# An antibody Fv against a bacterial GxxExxY protein

The starting design is an antibody Fv that sits across two helices of its target, a bacterial GxxExxY protein, and reaches onto the neighbouring loops and strand.

Target: MILYTEIMIQIIQAKLSYKLVGLCFQVHNELGRFCREKQYSDLLETLLLEYNIRFHKEVFIDNETRSNKPDYIIEDTIIIDLKAKRVITKEDYYQMQRYLKNSNIQLGIIVNFRDSFLKPKRVINTSFNHS

Starting Fv: VH: QVQLVQSGAEVKKPGSSVKVSCKASGYTLSKGIQHWVRQAPGQGLEWIGYINPLFHEIEYNQKFKDKATITADESTNTAYMELSSLRSEDTAVYYCARLTQNRGYWGQGTLVTVSS VL: DIQMTQSPSTLSASVGDRVTITCSASSSIYYIHWYQQKPGKAPKLLIYTTTKLASGVPARFSGSGSGTEFTLTISSLQPDDFATYYCHQVSSDSTTFGQGTKVEVK

The two are predicted to dock like this:
């Protein structure tokens, strides 16, 4: 019972994550690697609407730090974090873990558009509560 | 300006099939999802399925999985829905539609009448 | 599958009345859309993403709600507003319409 339920959750997340990553590749192909994070998030948001992928967008206060970029919660099952920086750091992974734990969401994806080839990073919530 | 233009009305005998076309203009079919919806006389809207060419994905309402076949021809920018093994209860107006979270474009509808 | 249930199924009203139509979802959803349909015509989008008016829709139409409960309100019914109204949700793998609410002349 429990194992079957977890497999079915992963299948659903695998299908949704495949589509989500596919849209990120389209964003990267269209805008290239040297845009600002907001430009990537604006285009991704347009595609999410067009392809009927539901989301919540968190609103950040005005801030100059890299950690202040928009977060998307995709269909209450995936958090995606968009970056436009030279390298993804351990702090980025720690931030994603905090988001996942605070929301009790199982899967996070970090996407850095500055990369020449998009290499989405999967982060699994180590404290995920199935209840 | 998005337009969806459907093929004309059809009168069919029970047991036959029909193929309804939906030509898009002002919009490229491969850049979105095309839905099919039917409405029997005096009844509400009933979703049949969609085609998503970008991800090579076709999804059906379970009720129509053995009844409808949805395809698209990107070279002519036209979507199709074929209904098989027609019965009298399949008499309805059939719409193609582009239904997104912020847009709703509909074809004019195609009346399919199934009678002896 | 998400089921969408509208209330009432039929509503008799007079010009000038305030009309409220509700839509309940079987589980929580992010957004709802409202369509208007007149006999012999395709549905027309009125409200999208719960509260936003579609282009050309009069300000007497408004939408509200969240979670599983949503409403469409017509502040002062006009003759052009006698029609059937559908709530609608769409997601990456499903599309659901409510059963419809017919607003007719009292």
């Amino acid at each position: 019972m429990i194992l079957y339920t977890e497999i079915m959750i992963q299948i659903i997340q695998a299908k949704l994550s495949y589509k989500l990553v596919g849209l990120c590749f389209q964003v990267h192909n269209e805008l290239g690697r040297f845009c600002r994070e907001k430009q990537y998030s604006d285009l991704l948001e347009t595609l999410l609407l067009e392809y009927n992928i539901r989301f919540h967008k968190e609103v950040f206060i005005d801030n100059e730090t890299r950690s202040n970029k928009p977060d998307y919660i995709i269909e209450d099952t995936i958090i995606i974090d968009l970056k436009a920086k030279r390298v993804i750091t351990k702090e980025d992974y720690y931030q994603m873990q905090r988001y996942l734990k605070n929301s009790n969401i199982q899967l996070g994806i970090i996407v850095n558009f500055r990369d020449s080839f998009l290499k989405p990073k999967r982060v699994i919530n180590t404290s995920f509560n199935h209840s | 300006q998005v337009q969806l233009v459907q093929s004309g009305a059809e009168v069919k005998k029970p047991g036959s099939s029909v193929k309804v076309s939906c030509k898009a203009s002002g919009y490229t079919l491969s850049k979105g999802i095309q839905h099919w919806v039917r409405q029997a006389p005096g009844q509400g809207l009933e979703w049949i399925g969609y085609i998503n060419p970008l991800f090579h994905e076709i999804e059906y309402n379970q009720k129509f999985k053995d009844k409808a076949t949805i395809t698209a021809d990107e070279s002519t920018n036209t979507a199709y829905m074929e209904l098989s093994s027609l019965r009298s209860e399949d008499t309805a107006v059939y719409y193609c539609a582009r239904l997104t979270q912020n847009r709703g474009y509909w074809g004019q509808g195609t009346l399919v009448t199934v009678s002896s | 599958d998400i089921q969408m249930t509208q209330s009432p199924s039929t509503l008799s009203a007079s010009v000038g009345d305030r009309v409220t139509i509700t839509c309940s979802a079987s589980s929580s959803i992010y957004y709802i859309h409202w369509y208007q349909q007149k006999p012999g015509k395709a549905p027309k989008l009125l409200i999208y993403t719960t509260t936003k008016l579609a282009s050309g829709v009069p300000a007497r139409f408004s939408g509200s709600g969240s979670g599983t409960e949503f409403t469409l309100t017509i502040s002062s019914l006009q003759p052009d507003d006698f029609a059937t109204y559908y709530c609608h949700q769409v997601s990456s793998d499903s599309t659901t319409f409510g059963q419809g609410t017919k607003v007719e002349v009292k």

Numbering runs sequentially along each chain. Heavy-chain CDR-H2 lies against target Tyr51 and the helix carrying Lys15 and Lys19, while CDR-H3 meets the target around Glu50 and Asn52. The light chain covers target Arg54 and its neighbours. All structures and binding effects here are computed predictions, not experimental findings.

Each step makes one substitution in the baseline, the best design so far.

## Aromatic contacts and the surroundings of target Glu50

The first step is light-chain Tyr30Arg, in CDR-L1. The tyrosine rests against target Arg54, Phe55, His56, Glu75 and Asp76, and hydrogen-bonds to both the side chain and backbone of Asp76. Against the baseline, the substitution likely loses heavily on binding and is discarded. No reliable pose emerges, but a flexible cation is plausibly a poor replacement for a ring beside target Arg54.

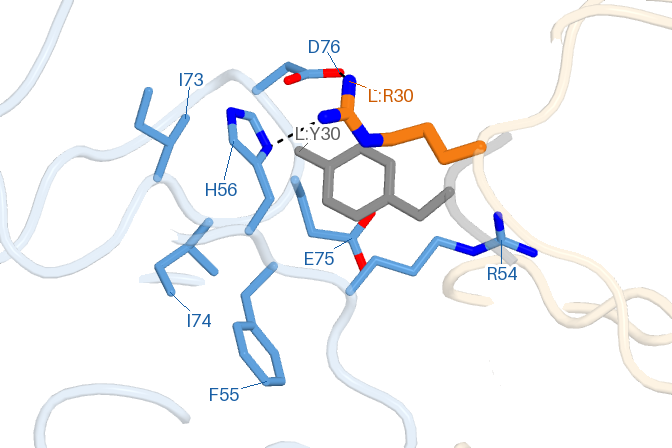
Light-chain Tyr30Arg near target Arg54, His56 and Asp76, with the old side chain gray, the new one orange and target residues blue. Only one of the repeated predictions is pictured each time, with dashes for its possible hydrogen bonds; the text goes by what most predictions agree on, which may be fewer bonds.

Heavy-chain Arg103Asn replaces a CDR-H3 residue that forms a salt bridge with target Glu50. The variant is dropped, as it is predicted to bind far worse. Its placement is uncertain, and this step alone cannot separate the cost of losing arginine from that of introducing asparagine.

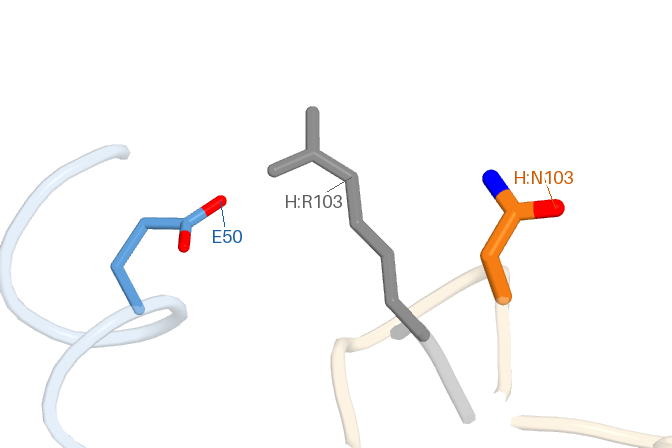
Heavy-chain Arg103Asn laid onto the baseline pose, beside target Glu50.

Light-chain Tyr30Phe removes only the hydroxyl from the residue that contacts target Arg54 and Asp76. Computed affinity is on par with the baseline, so tyrosine stays. Phenylalanine still lies against target Arg54 and His56 but makes no hydrogen bonds to Asp76, suggesting that the ring matters more than those bonds.

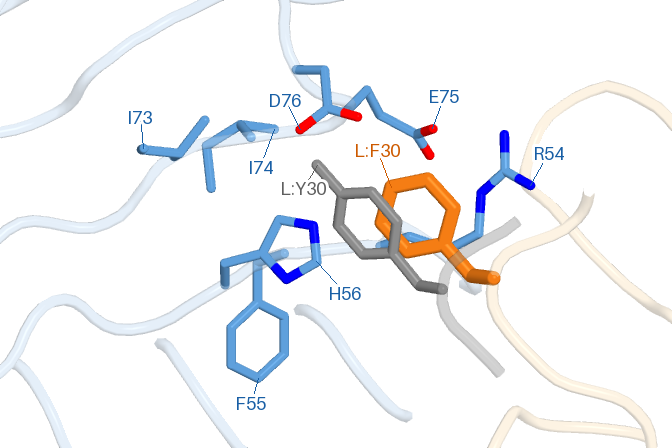
Light-chain Tyr30Phe with target Arg54, His56 and Asp76.

Heavy-chain Phe55Ile changes the CDR-H2 ring that nestles among target Tyr18, Lys19, Gly22, Leu23 and Tyr51. It likely loses to the baseline on binding by a wide margin and is set aside. The complex cannot be modelled with confidence. Glycine leaves a hollow on a helix surface, which a branched isoleucine may cover less well than a broad ring.

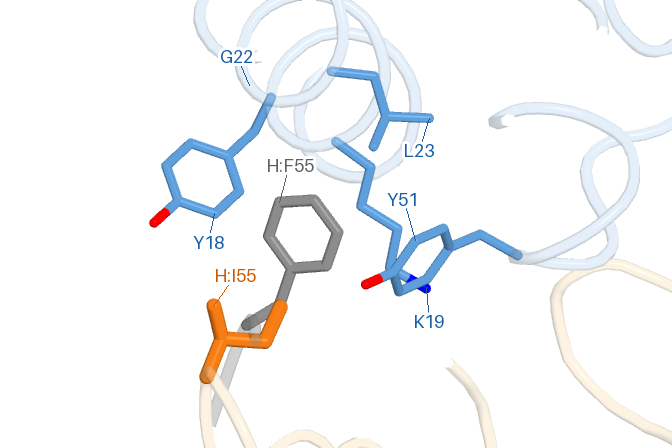
Heavy-chain Phe55Ile laid onto the baseline pose, among target Tyr18, Gly22, Leu23 and Tyr51.

Light-chain Tyr30Leu puts an aliphatic side chain in place of the ring against target Arg54 and His56. This variant is dropped for weaker predicted binding, and it has no dependable pose. Since phenylalanine is tolerated, the site probably prefers a flat aromatic face, which can stack on arginine and histidine.

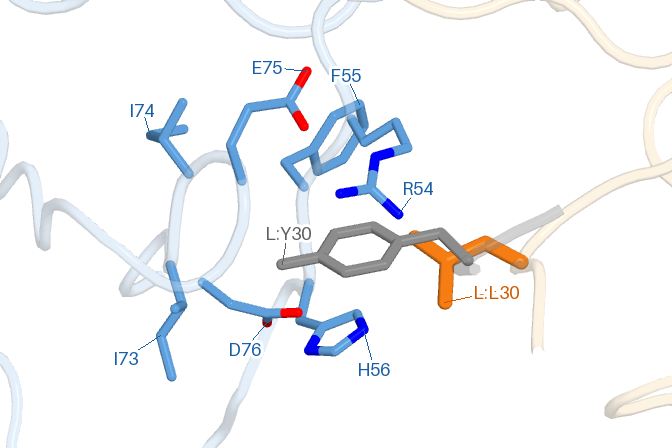
Light-chain Tyr30Leu beside target Arg54, His56 and Glu75.

Heavy-chain Ser30Ala, in CDR-H1, alters a residue that only grazes target Tyr51. Modelled affinity matches the baseline, and serine is retained. Alanine makes the same glancing contact, so the hydroxyl appears to contribute little.

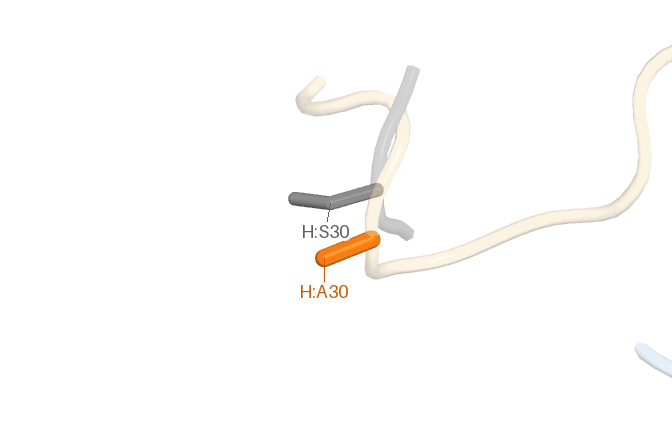
Heavy-chain Ser30Ala, with no target residue near enough to draw.

Heavy-chain Phe55Tyr adds a hydroxyl to the ring lying on target Gly22, Leu23 and Tyr51. Against the baseline, it likely loses on binding, so phenylalanine remains. No trustworthy pose is available, but the hydroxyl may crowd the site or be buried without a partner.

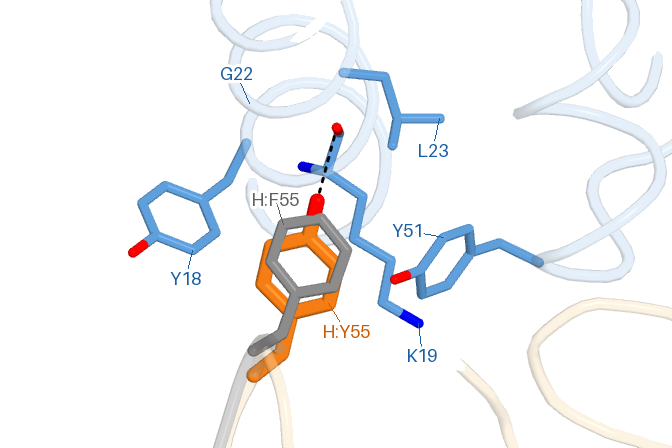
Heavy-chain Phe55Tyr among target Tyr18, Lys19, Gly22, Leu23 and Tyr51.

Heavy-chain Arg98Tyr replaces the other CDR-H3 arginine paired with target Glu50. The variant is rejected, with much weaker binding expected. Its contacts are unresolved, though a neutral, rigid ring cannot form the salt bridge and may also fit the loop poorly.

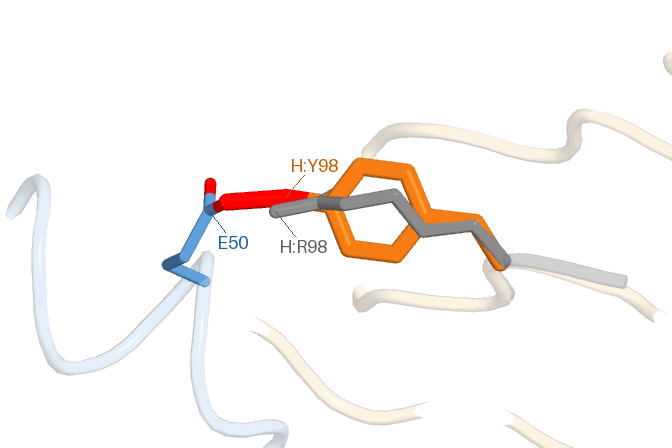
Heavy-chain Arg98Tyr next to target Glu50.

## Around target Leu49 and Asn52

Light-chain Val90His changes a small CDR-L3 side chain that touches target Asn52. Computed affinity falls far below the baseline, and valine stays. The variant finds no convincing pose, perhaps because the larger, polar ring does not fit the space.

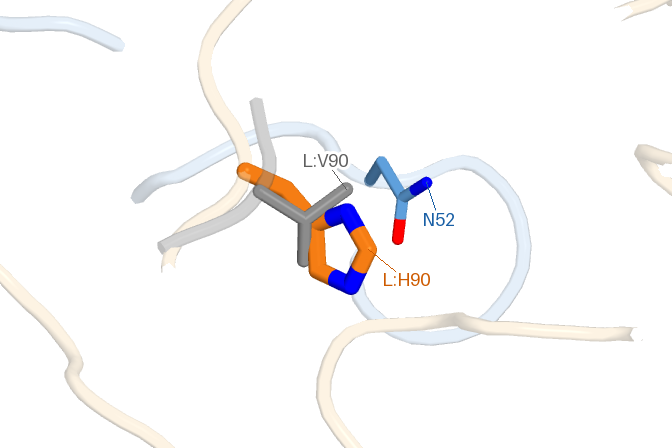
Light-chain Val90His next to target Asn52.

Heavy-chain Thr100Glu places an acid in CDR-H3, where threonine leans on target Glu50. It likely loses badly on binding and is not carried forward. The new geometry is uncertain, but repulsion between neighbouring carboxylates is a reasonable explanation.

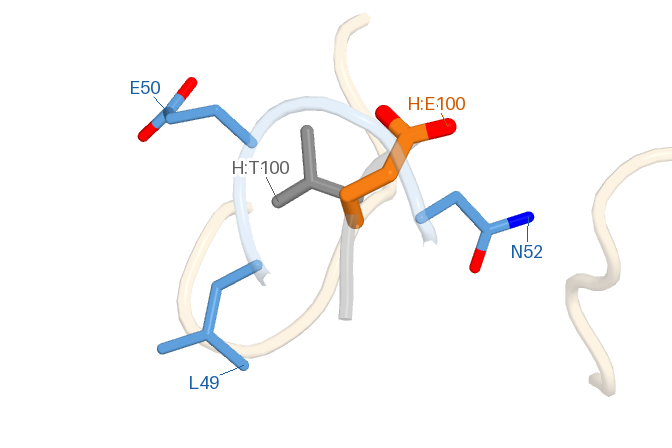
Heavy-chain Thr100Glu with target Leu49, Glu50 and Asn52.

Heavy-chain Gln101Lys alters a CDR-H3 residue that hydrogen-bonds to the backbone of target Leu48 and Ile53 and touches Leu49, Asn52 and Arg54. The prediction is neither gain nor loss, so glutamine stays. The pose shifts, with lysine hydrogen-bonding to target Thr46 and lying along Leu49. Heavy-chain Ile33 and Tyr50 gain contacts with target Asn52, while heavy-chain Phe55 loses some packing and heavy-chain Glu59 loses its salt bridge to target Lys15. These changes seem to cancel.

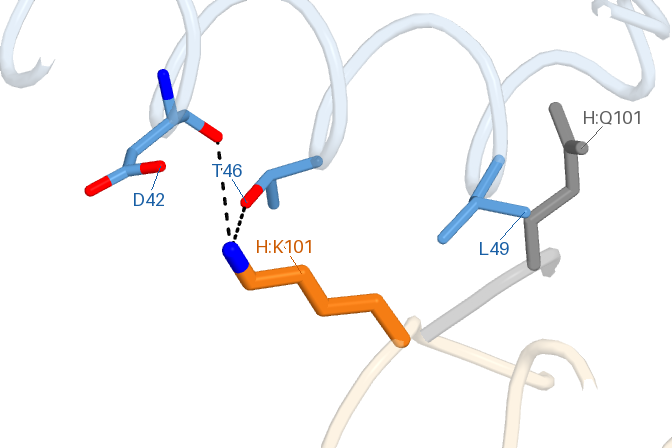
Heavy-chain Gln101Lys near target Asp42, Thr46 and Leu49, with the old binder laid onto the new pose.

Heavy-chain Arg103Leu exchanges a salt-bridge partner of target Glu50 for a hydrophobic residue. Predicted affinity is level with the baseline, which keeps arginine. Leucine makes no lasting target contact and some polar contacts elsewhere disappear, but light-chain Tyr31 and Thr49 now meet target Leu49, possibly compensating. This salt bridge thus looks dispensable, and asparagine's poor result may instead reflect an effect on loop shape.

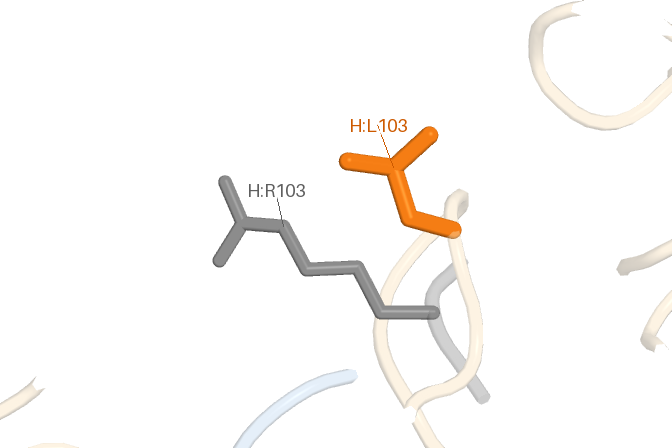
Heavy-chain Arg103Leu, with the old binder laid onto the new pose and no target residue near enough to draw.

## CDR-L3 and the adjoining target surface

Light-chain Ser91Asn enlarges a side chain that sits against target Arg54. It likely ties with the baseline on binding and is not adopted. Asparagine preserves that contact, and the loss of a hydrogen bond from heavy-chain Gln101 to target Ile53 apparently costs little.

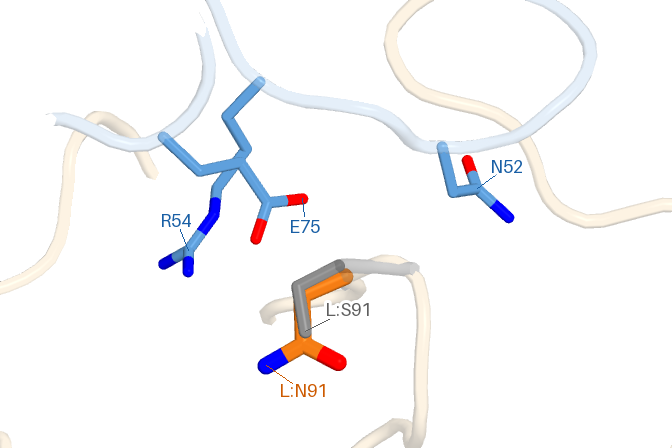
Light-chain Ser91Asn with target Asn52, Arg54 and Glu75.

Light-chain Ser91Pro puts a cyclic residue at the same contact with target Arg54. The variant is dropped, since it is modelled to bind far worse. It has no well-defined pose. Proline restricts the backbone and removes its amide hydrogen, which could distort CDR-L3.

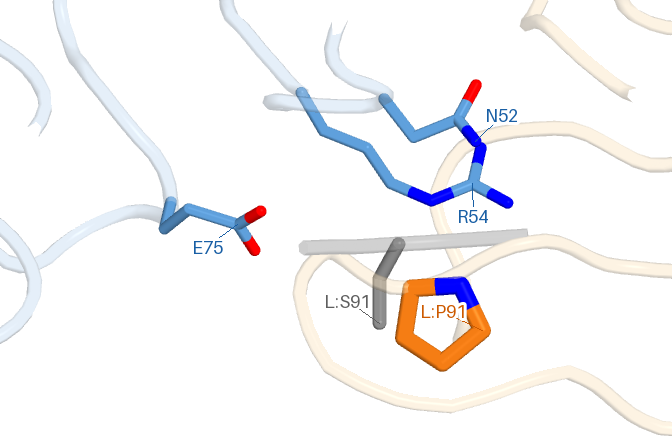
Light-chain Ser91Pro with target Asn52, Arg54 and Glu75.

Light-chain Ser92Met changes a residue whose backbone hydrogen-bonds to target Lys19 and to the backbone of target Asn52. Computed affinity improves, and this variant becomes the baseline. Methionine keeps the Asn52 bond, gives up the Lys19 bond and reaches target Leu16. The added hydrophobic contact probably outweighs the losses, which include some contacts of heavy-chain Gln101 and light-chain Tyr30.

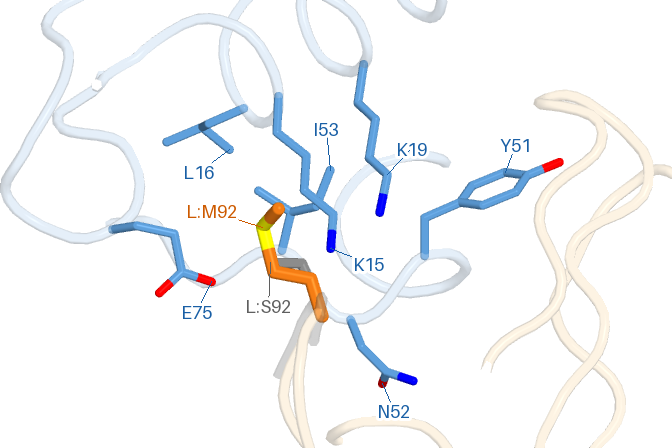
Light-chain Ser92Met near target Leu16, Lys19, Asn52 and Ile53.

## CDR-L1 and CDR-H3

Light-chain Tyr31Lys replaces a tyrosine that initially hydrogen-bonds to the backbone of target Phe55 but has no persistent target contact in the current baseline. It likely wins on binding and is carried forward with light-chain Met92. Lysine has no stable target contact either, although light-chain Tyr30 gains a hydrogen bond to that Phe55 backbone. The effect may be indirect, and the contacts do not fully explain it.

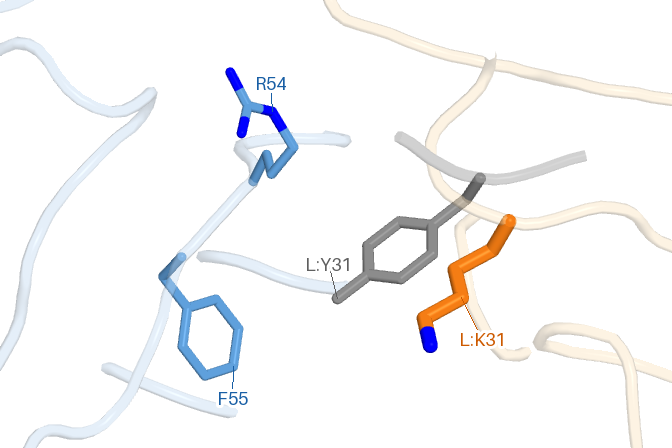
Light-chain Tyr31Lys near target Arg54 and Phe55.

Heavy-chain Asn102Ile changes a polar CDR-H3 residue that rests on target Leu49 in this baseline. The variant is a keeper, predicted to bind better. Isoleucine touches both target Leu49 and Glu50, and Glu50 gains a hydrogen bond from heavy-chain Thr100 and packing from heavy-chain Arg103. Heavy-chain Ser30 loses a backbone hydrogen bond to target Tyr51. A nonpolar side chain plausibly suits the leucine better and settles the loop around the glutamate.

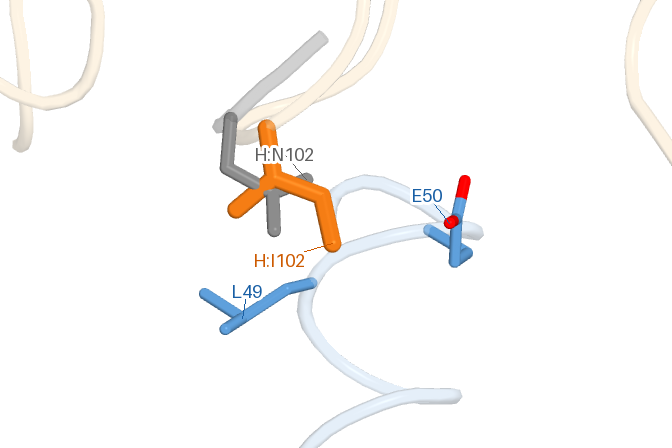
Heavy-chain Asn102Ile against target Leu49 and Glu50.

## The whole interface

The best design combines light-chain Tyr31Lys + Ser92Met with heavy-chain Asn102Ile. Its interface is confidently modelled, and it is predicted to bind far better than the starting Fv.

Final Fv: VH: QVQLVQSGAEVKKPGSSVKVSCKASGYTLSKGIQHWVRQAPGQGLEWIGYINPLFHEIEYNQKFKDKATITADESTNTAYMELSSLRSEDTAVYYCARLTQIRGYWGQGTLVTVSS VL: DIQMTQSPSTLSASVGDRVTITCSASSSIYKIHWYQQKPGKAPKLLIYTTTKLASGVPARFSGSGSGTEFTLTISSLQPDDFATYYCHQVSMDSTTFGQGTKVEVK

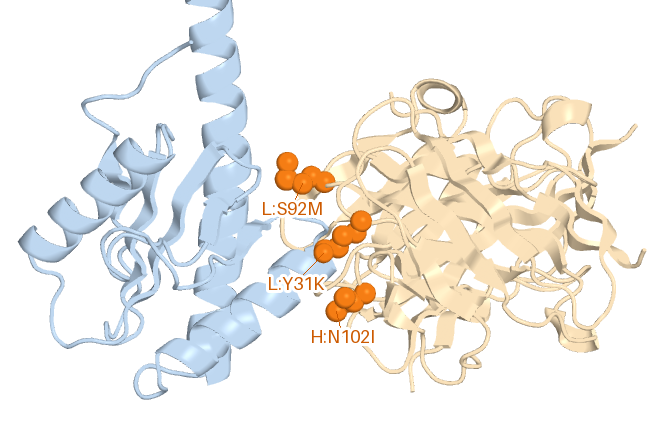
The final complex, with the target pale blue, the binder pale orange and side chains that differ from the start as orange spheres.

The predictions favor aromatic rings at two sites: phenylalanine at heavy-chain 55, against target Leu23 and Tyr51, and tyrosine or phenylalanine at light-chain 30, against target Arg54. Around target Glu50, they favor keeping heavy-chain Arg98 and Thr100, while heavy-chain 103 accepts arginine or leucine. Heavy-chain Glu57 and Glu59 pair with the target's helix lysines, though no step tests them directly.

Predicted gains come from hydrophobic side chains that meet target leucines: light-chain Met92 on target Leu16 and heavy-chain Ile102 on target Leu49. Lysine is also favored at light-chain 31, for less clear reasons.

In the light chain, the predictions argue against arginine or leucine at 30, histidine in place of the compact Val90, and proline at 91. In the heavy chain, they argue against isoleucine or tyrosine at 55, tyrosine at 98, asparagine at 103, and a glutamate at 100 facing target Glu50.